# Shaping a minibinder against toxin HigB-2

The target is the toxin HigB-2 from Pirellulaceae, or possibly one domain of it. Its site combines a helical face with neighboring strands and loops, and the binder is an 87-residue miniprotein.

Target sequence: MDGDELLYFVYLDEFQDDWKSIYSDDSDELSLWALEMLIMSDPEGPPIVAGTGGLRKVRFAIAESDQGKSGGVRVCYAYFAEYHIILMMMAYPKNRKDNLSANDKAGIKKYLAITEKWLEQKSRRKPRG

Starting binder: MKSLKELAEELIKEAIEEIEKHPEDKGTIAAEYLAKIAEVIKKKKGYNFTVYEVYRVVKEASGGKLIEELTVKDAIKAADVLVEKAE

Predicted complex (target, then binder):
């Protein structure tokens, strides 16, 4: 069942706000498309951030920005492989501190556990099949 | 007048130059330039590739490589397939 799976990208409001603040005008759609391609190519490539229960962080260059191609962007997502879902959670420029506090990590872990439980319930409710 | 194939190859050349400057960003740069190729095809032919369609073409053209592992030859082959699909 490998290789041909369609991944469903789900975007949290925080991610959408972050993306709009980093990319503006015509470049945000093209850049998002490129980001999706990168993640789809290897959704399990970035290691899980310890203490988060599933958060992954990928490096993405700032294309089309006034700042040029230096710096880049960090994108945080979770991959629910059993459900073919990529949850896009946040984005920030690399010049920002990228260490999550223990409280942040605990909150993310709780959120991802709740999300996975919700997904498991939805999949069990499908009549058939 | 430049063909879609020539335009795609110019974009691949630009990607190579950018990767030489920032080798640690090879995967991101490759994905960015694949998106640019798809955009050029959209503007010239009106064909709207989904990210999934491009991913499938790239995976088949490279024999299953990750985007960061693509060779120049793989990228040209993928671009040729995308151009052919749009024509």
């Amino acid at each position: 069942m490998d290789g041909d799976e369609l991944l469903y990208f789900v975007y949290l409001d925080e991610f959408q706000d972050d993306w709009k603040s980093i990319y503006s005008d015509d470049s945000d759609e093209l850049s998002l498309w490129a980001l999706e391609m990168l993640i789809m190519s290897d959704p399990e490539g970035p290691p899980i951030v310890a203490g988060t229960g599933g958060l992954r962080k990928v490096r993405f260059a700032i294309a089309e920005s006034d700042q040029g191609k230096s710096g880049g962007v960090r994108v945080c997502y979770a991959y629910f492989a059993e459900y073919h879902i990529i949850l896009m959670m946040m984005a920030y420029p690399k010049n920002r501190k990228d260490n999550l506090s223990a409280n942040d990590k605990a909150g993310i872990k709780k959120y991802l556990a709740i999300t996975e439980k919700w997904l498991e319930q939805k999949s069990r409710r499908k009549p058939r099949g | 007048m430049k063909s879609l194939k020539e335009l795609a190859e110019e974009l691949i050349k630009e990607a190579i130059e950018e990767i030489e400057k920032h080798p640690e960003d090879k995967g991101t740069i490759a994905a960015e330039y694949l998106a640019k190729i798809a955009e050029v095809i959209k503007k010239k032919k009106g064909y709207n590739f989904t990210v999934y369609e491009v991913y499938r073409v790239v995976k088949e053209a490279s024999g299953g490589k990750l985007i960061e592992e693509l060779t120049v030859k793989d990228a040209i082959k993928a671009a040729d397939v995308l151009v052919e699909k749009a024509e």

Every structure and outcome here is a prediction, with no experiment behind it. Each step mutates the reference, the best design so far, and is compared with it.

## Helices 2 and 3 at the interface

Q: What does E32Y do in the binder's helix 2?

A: Predicted binding is much stronger. Glu32 touches the target's Ala63 but sits near the like charge of Glu64. Tyr32 hydrogen-bonds to that glutamate and lies against the target's Leu30, Ser31, Ala34 and Ile62. Relieved repulsion and broader packing probably both help. This becomes the reference.

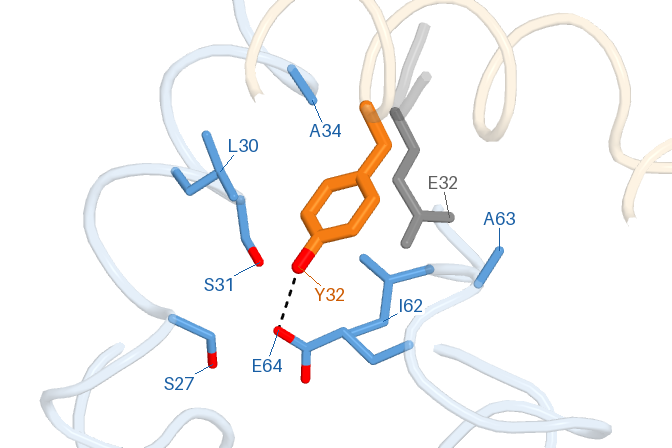
E32Y, with the old side chain gray, the new one orange, and target residues including Leu30, Ile62 and Glu64 blue. Each close-up shows one of several predicted models, with close polar atoms joined by dashes; the discussion ignores those that don't recur across predictions.

Q: How does Y52K fare in helix 3?

A: Predicted affinity is about unchanged. Like tyrosine, lysine touches the target's Leu6 and Met40 and hydrogen-bonds to the Leu7 backbone, though it no longer packs against Leu7. Its long aliphatic stem may stand in for the ring. The reference keeps Tyr52.

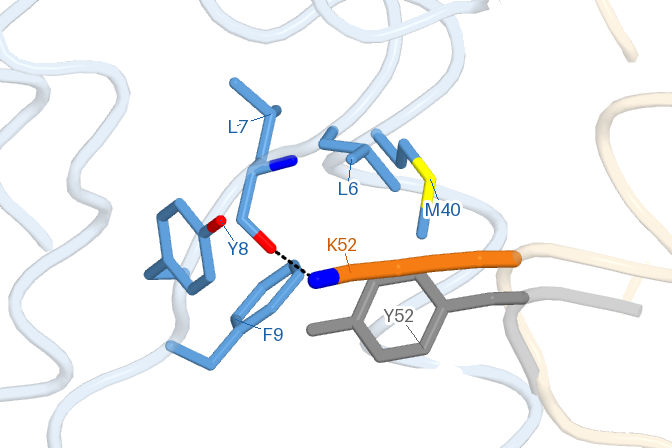
Y52K beside the target's Leu6, Leu7 and Met40.

Q: And T28I, in helix 2?

A: It ranks higher and is carried forward. Thr28 meets the target's Phe60 and Ala61; isoleucine keeps Phe60 and trades Ala61 for Leu38, plausibly a good hydrophobic match. The binder's Ile67 and Glu68 also reach Leu38, and its Leu66 reaches Ser41.

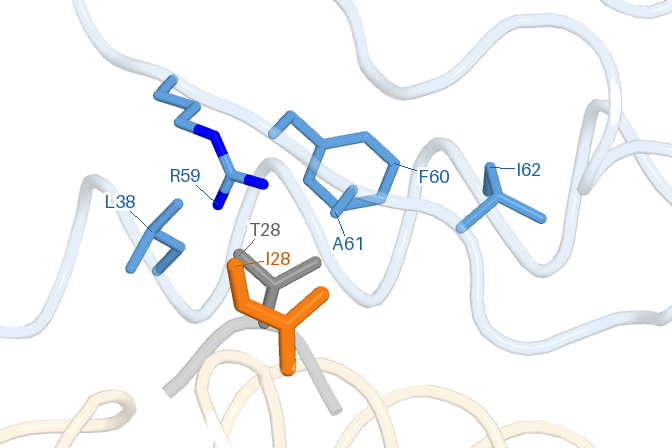
T28I near the target's Leu38, Phe60 and Ala61.

Q: What comes of I29L/A31E/V51R, spanning both helices?

A: Predicted affinity is far lower, and the reference stands. Arg51 adds a salt bridge to the target's Glu36, and Glu31 a hydrogen bond to its Leu38 backbone, while Leu29 gives up the target's Ala63 and only grazes Ile62. Placing charges on a largely nonpolar face may be costly, but no mutation is isolated.

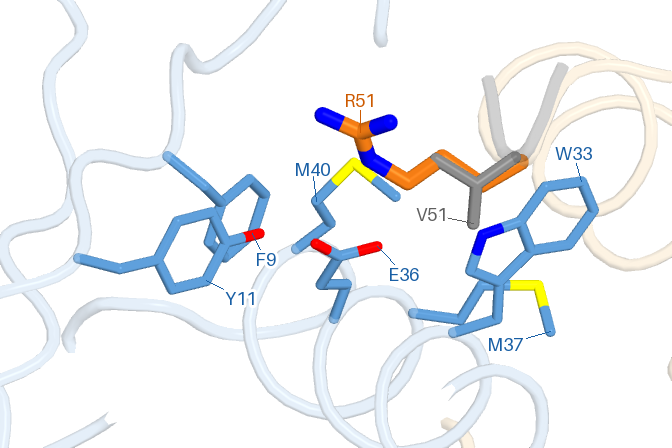
V51R with the target's Trp33, Glu36, Met37 and Met40.

Q: What does Y52K do now that the binder carries Ile28?

A: Predicted binding is much weaker, so Tyr52 stays. Lysine preserves the tyrosine's contacts, which therefore cannot explain the drop. Farther away, binder residues 66 to 68 lose some packing against the target's Leu38 and Ser41. A mutation's effect can depend on its background.

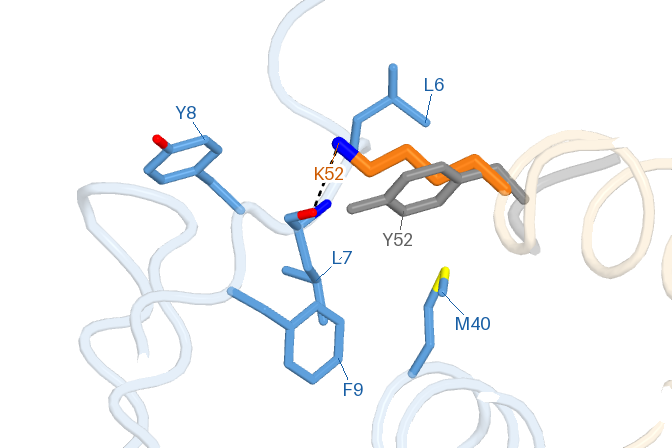
Y52K with the target's Leu6, Leu7 and Met40.

## The loop facing the target's Arg59

Q: What follows from D25W/Y52F/E68D?

A: The combination is computed to be highly unfavorable and is dropped. No reliable binding pose emerges. Tryptophan cannot form the salt bridge that Asp25 makes with the target's Arg59, phenylalanine lacks Tyr52's hydroxyl, and aspartate shortens the side chain touching the target's Leu38. Their effects cannot be separated.

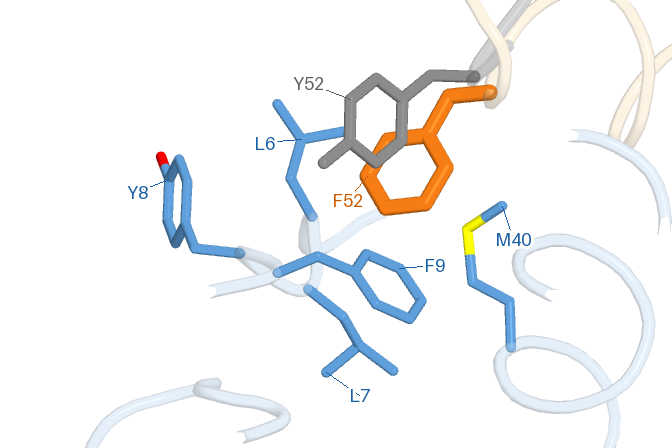
Y52F laid onto the earlier design's pose, near the target's Leu6, Leu7 and Met40.

Q: What about D25N alone?

A: It ranks far lower, with no dependable pose. Asparagine has nearly the shape of aspartate but no charge, which suggests that the salt bridge to the target's Arg59 anchors this loop. Asp25 is retained.

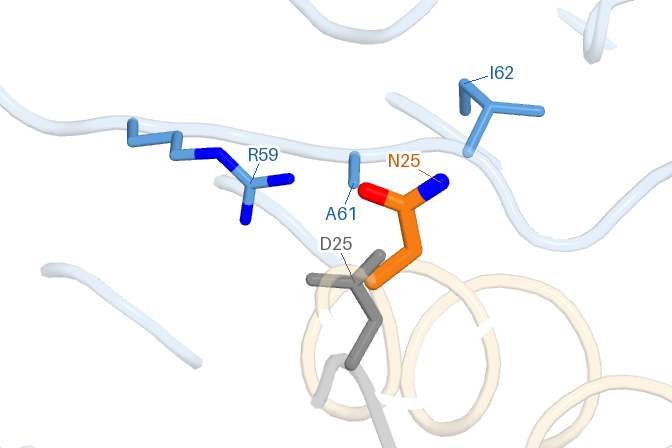
D25N laid onto the earlier design's pose, beside the target's Arg59 and Ala61.

Q: How does D25T/E39M/V51L compare?

A: Predicted affinity is much lower, leaving the reference in place. Met39 extends from the target's Leu30 to Glu29 and Trp33, and Leu51 from its Trp33 to Glu36 and Met40. Thr25, however, loses the salt bridge and only brushes the target's Ala61. Given D25N, that loss is the likeliest cause, though not isolated here.

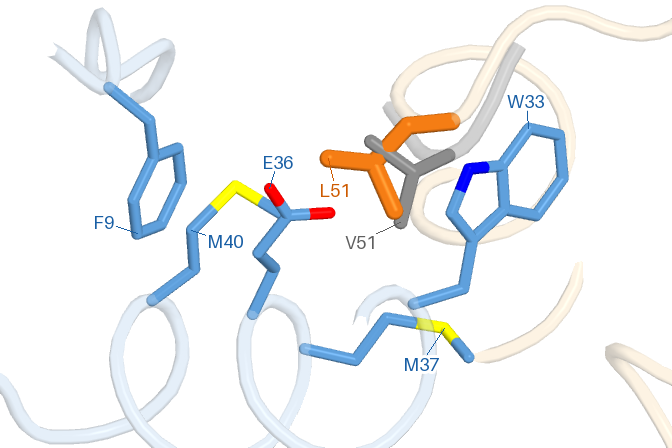
V51L with the target's Trp33, Glu36 and Met40.

## Helix 2 and positions off the contact surface

Q: Where does I28T/I37V/E53D lead?

A: Predicted binding is stronger, and all three mutations enter the reference. The restored Thr28 keeps isoleucine's contacts with the target's Leu38 and Phe60 and adds a hydrogen bond to the Ala61 backbone. Binder positions 37 and 53 have no lasting target contact before or after. They might adjust how the helices sit, so threonine cannot take sole credit.

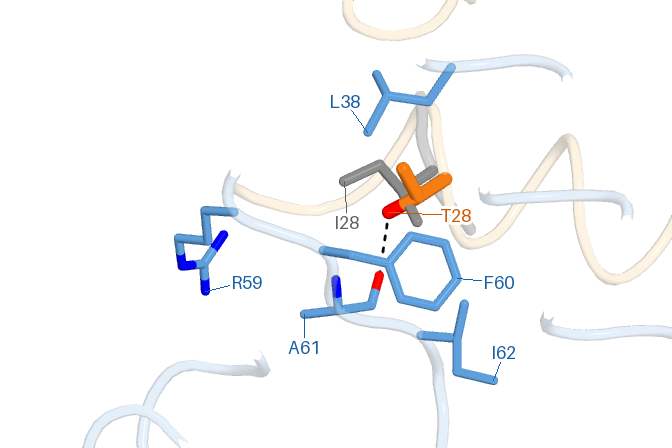
I28T beside the target's Leu38, Phe60 and Ala61.

Q: What is the effect of Y33D in the binder?

A: It is computed to be strongly unfavorable and is set aside. No trustworthy pose is found, although Tyr33 has no consistent target contact to lose. Perhaps the ring supports the binder's own fold, and aspartate is also a poor helix former.

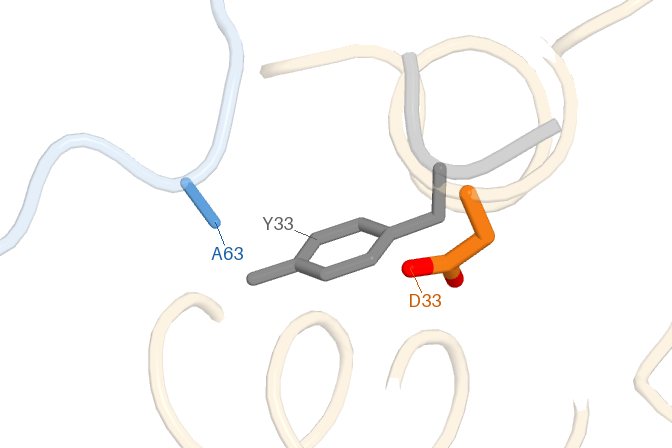
Y33D laid onto the earlier design's pose, with the target's Ala63.

## Around the target's helical face

Q: What happens with Y52N?

A: Predicted affinity falls steeply, so tyrosine remains. Asparagine still touches the target's Leu6 but loses Met40 and the hydrogen bond to the Leu7 backbone, apparently being too short to span them. The binder's Thr28 also loses its hydrogen bond, suggesting a wider shift.

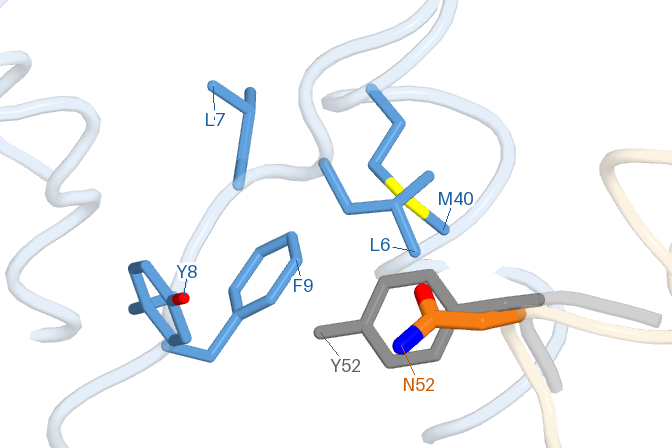
Y52N near the target's Leu6, Leu7 and Met40.

Q: How does E18M/V54A/Y55V perform?

A: It ranks much lower and is discarded. Met18 in helix 1 only skims the target's Ala63, which Glu18 rests against. Ala54 and Val55 keep their packing partners with less bulk, and Tyr55's hydrogen bond to the target's Ser41 backbone disappears. Thinner coverage of the target's Met37 may contribute, but the blame cannot be divided.

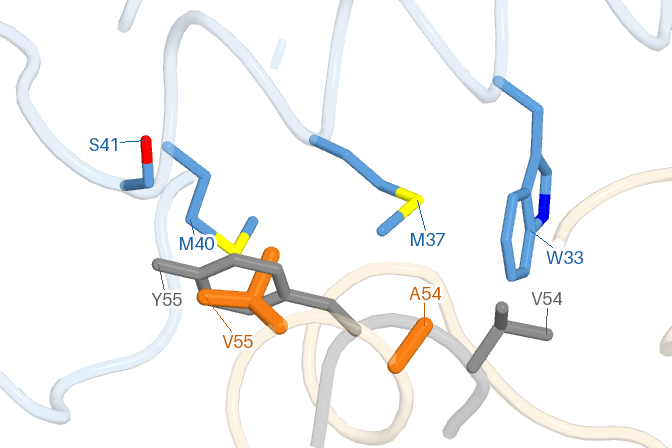
Y55V and V54A against the target's Trp33, Met37, Met40 and Ser41.

Q: What does V51M change?

A: Predicted binding is about the same, and Val51 stays. Valine touches the target's Trp33, while methionine also reaches Glu36, Met37 and Met40. Small losses at the binder's Asp25 and Leu66 may offset this. More contact need not mean a better design.

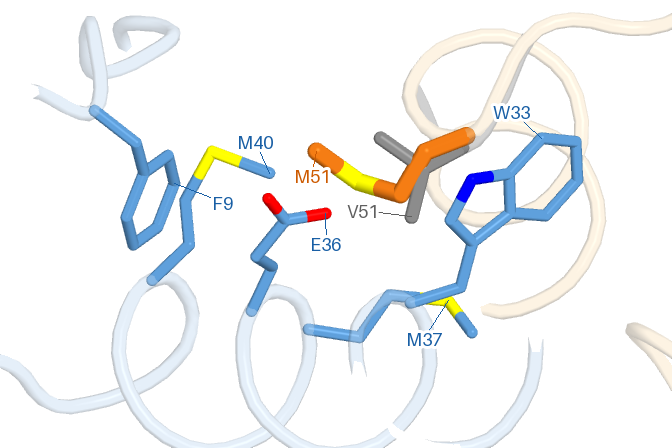
V51M among the target's Trp33, Glu36, Met37 and Met40.

Q: Back in helix 2, what of Y32F?

A: It ranks level with the reference, which keeps tyrosine. Both rings lie against the target's Leu30, Ser31 and Ile62, and Tyr32 no longer hydrogen-bonds to Glu64 in this background. The hydroxyl therefore seems dispensable.

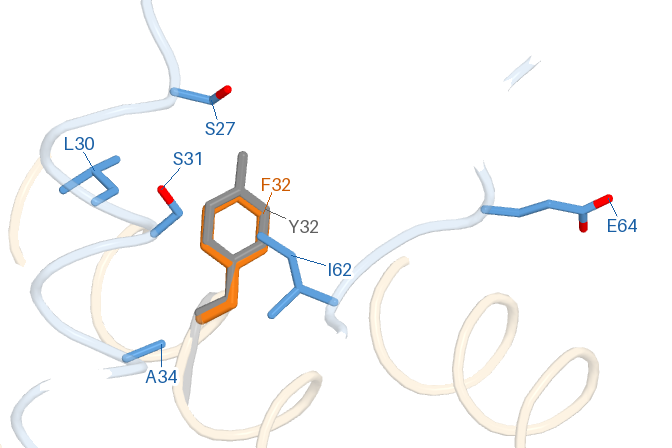
Y32F with the target's Leu30, Ser31 and Ile62.

Q: How does V51T turn out?

A: Predicted affinity is far lower, and valine is kept. Threonine still meets the target's Trp33, adds Met40 and hydrogen-bonds to Glu36, yet the binder's Thr28 and Ile29 lose contacts. Since methionine is tolerated, a polar group may be the problem in this hydrophobic spot.

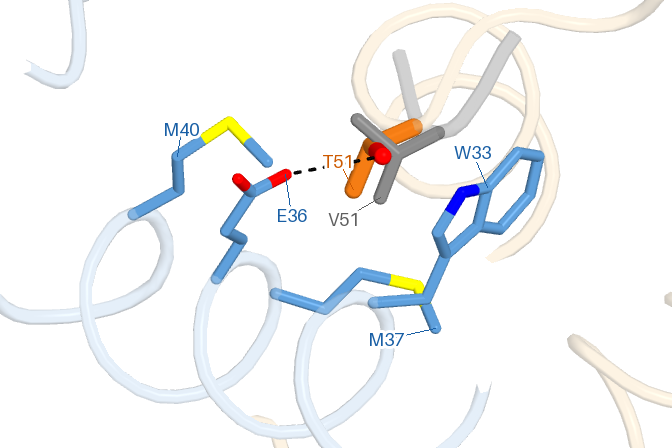
V51T beside the target's Trp33, Glu36 and Met40.

Q: What results from V54P?

A: Predicted binding is much weaker, and the reference holds. Proline touches the target's Trp33 and Met37 just as valine does, but lacks the backbone NH needed within a helix. It probably distorts helix 3, and the binder's Asp25 and Thr28 lose contact with the target's Ala61.

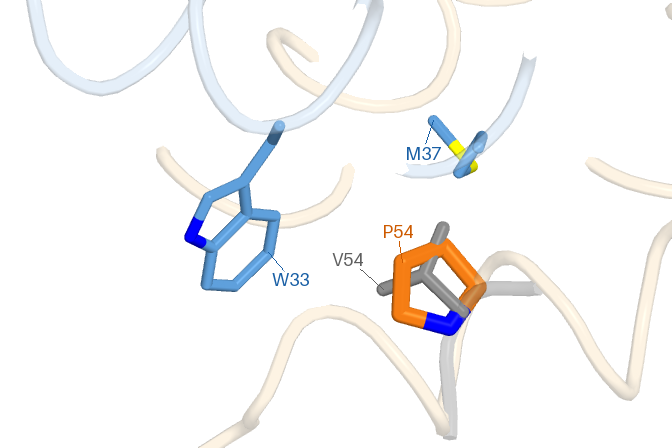
V54P against the target's Trp33 and Met37.

## The whole interface

The best design overall is the reference set by I28T/I37V/E53D. With position 28 back to threonine, it differs from the start by E32Y/I37V/E53D. It ranks far higher than the start, and its interface is predicted with confidence.

Final binder: MKSLKELAEELIKEAIEEIEKHPEDKGTIAAYYLAKVAEVIKKKKGYNFTVYDVYRVVKEASGGKLIEELTVKDAIKAADVLVEKAE

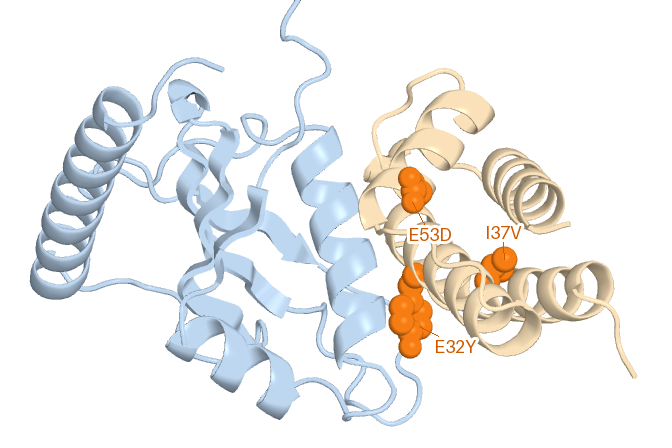
The final complex, with the target pale blue, the binder pale orange, and side chains that differ from the start as orange spheres.

The predictions favor an aromatic ring at binder position 32, over the target's Leu30 and Ile62, and a negative charge at 25, facing its Arg59. At 28, threonine or isoleucine can pack against the target's Leu38 and Phe60.

On helix 3, they favor nonpolar valine or methionine at 51 and valine at 54, against the target's Trp33. Tyrosines at 52 and 55 cover the target's Met40 and hydrogen-bond to its backbone at Leu7 and Ser41. The binder's Leu66, Ile67 and Glu68 complete the contact around the target's Leu38 and Ser41.

The computed results argue against glutamate at binder position 32, a neutral residue at 25, aspartate at 33, threonine at 51, asparagine or lysine at 52, and proline at 54. They favor preserving both the salt bridge and the hydrophobic packing, since new contacts elsewhere do not reliably make up for losing them.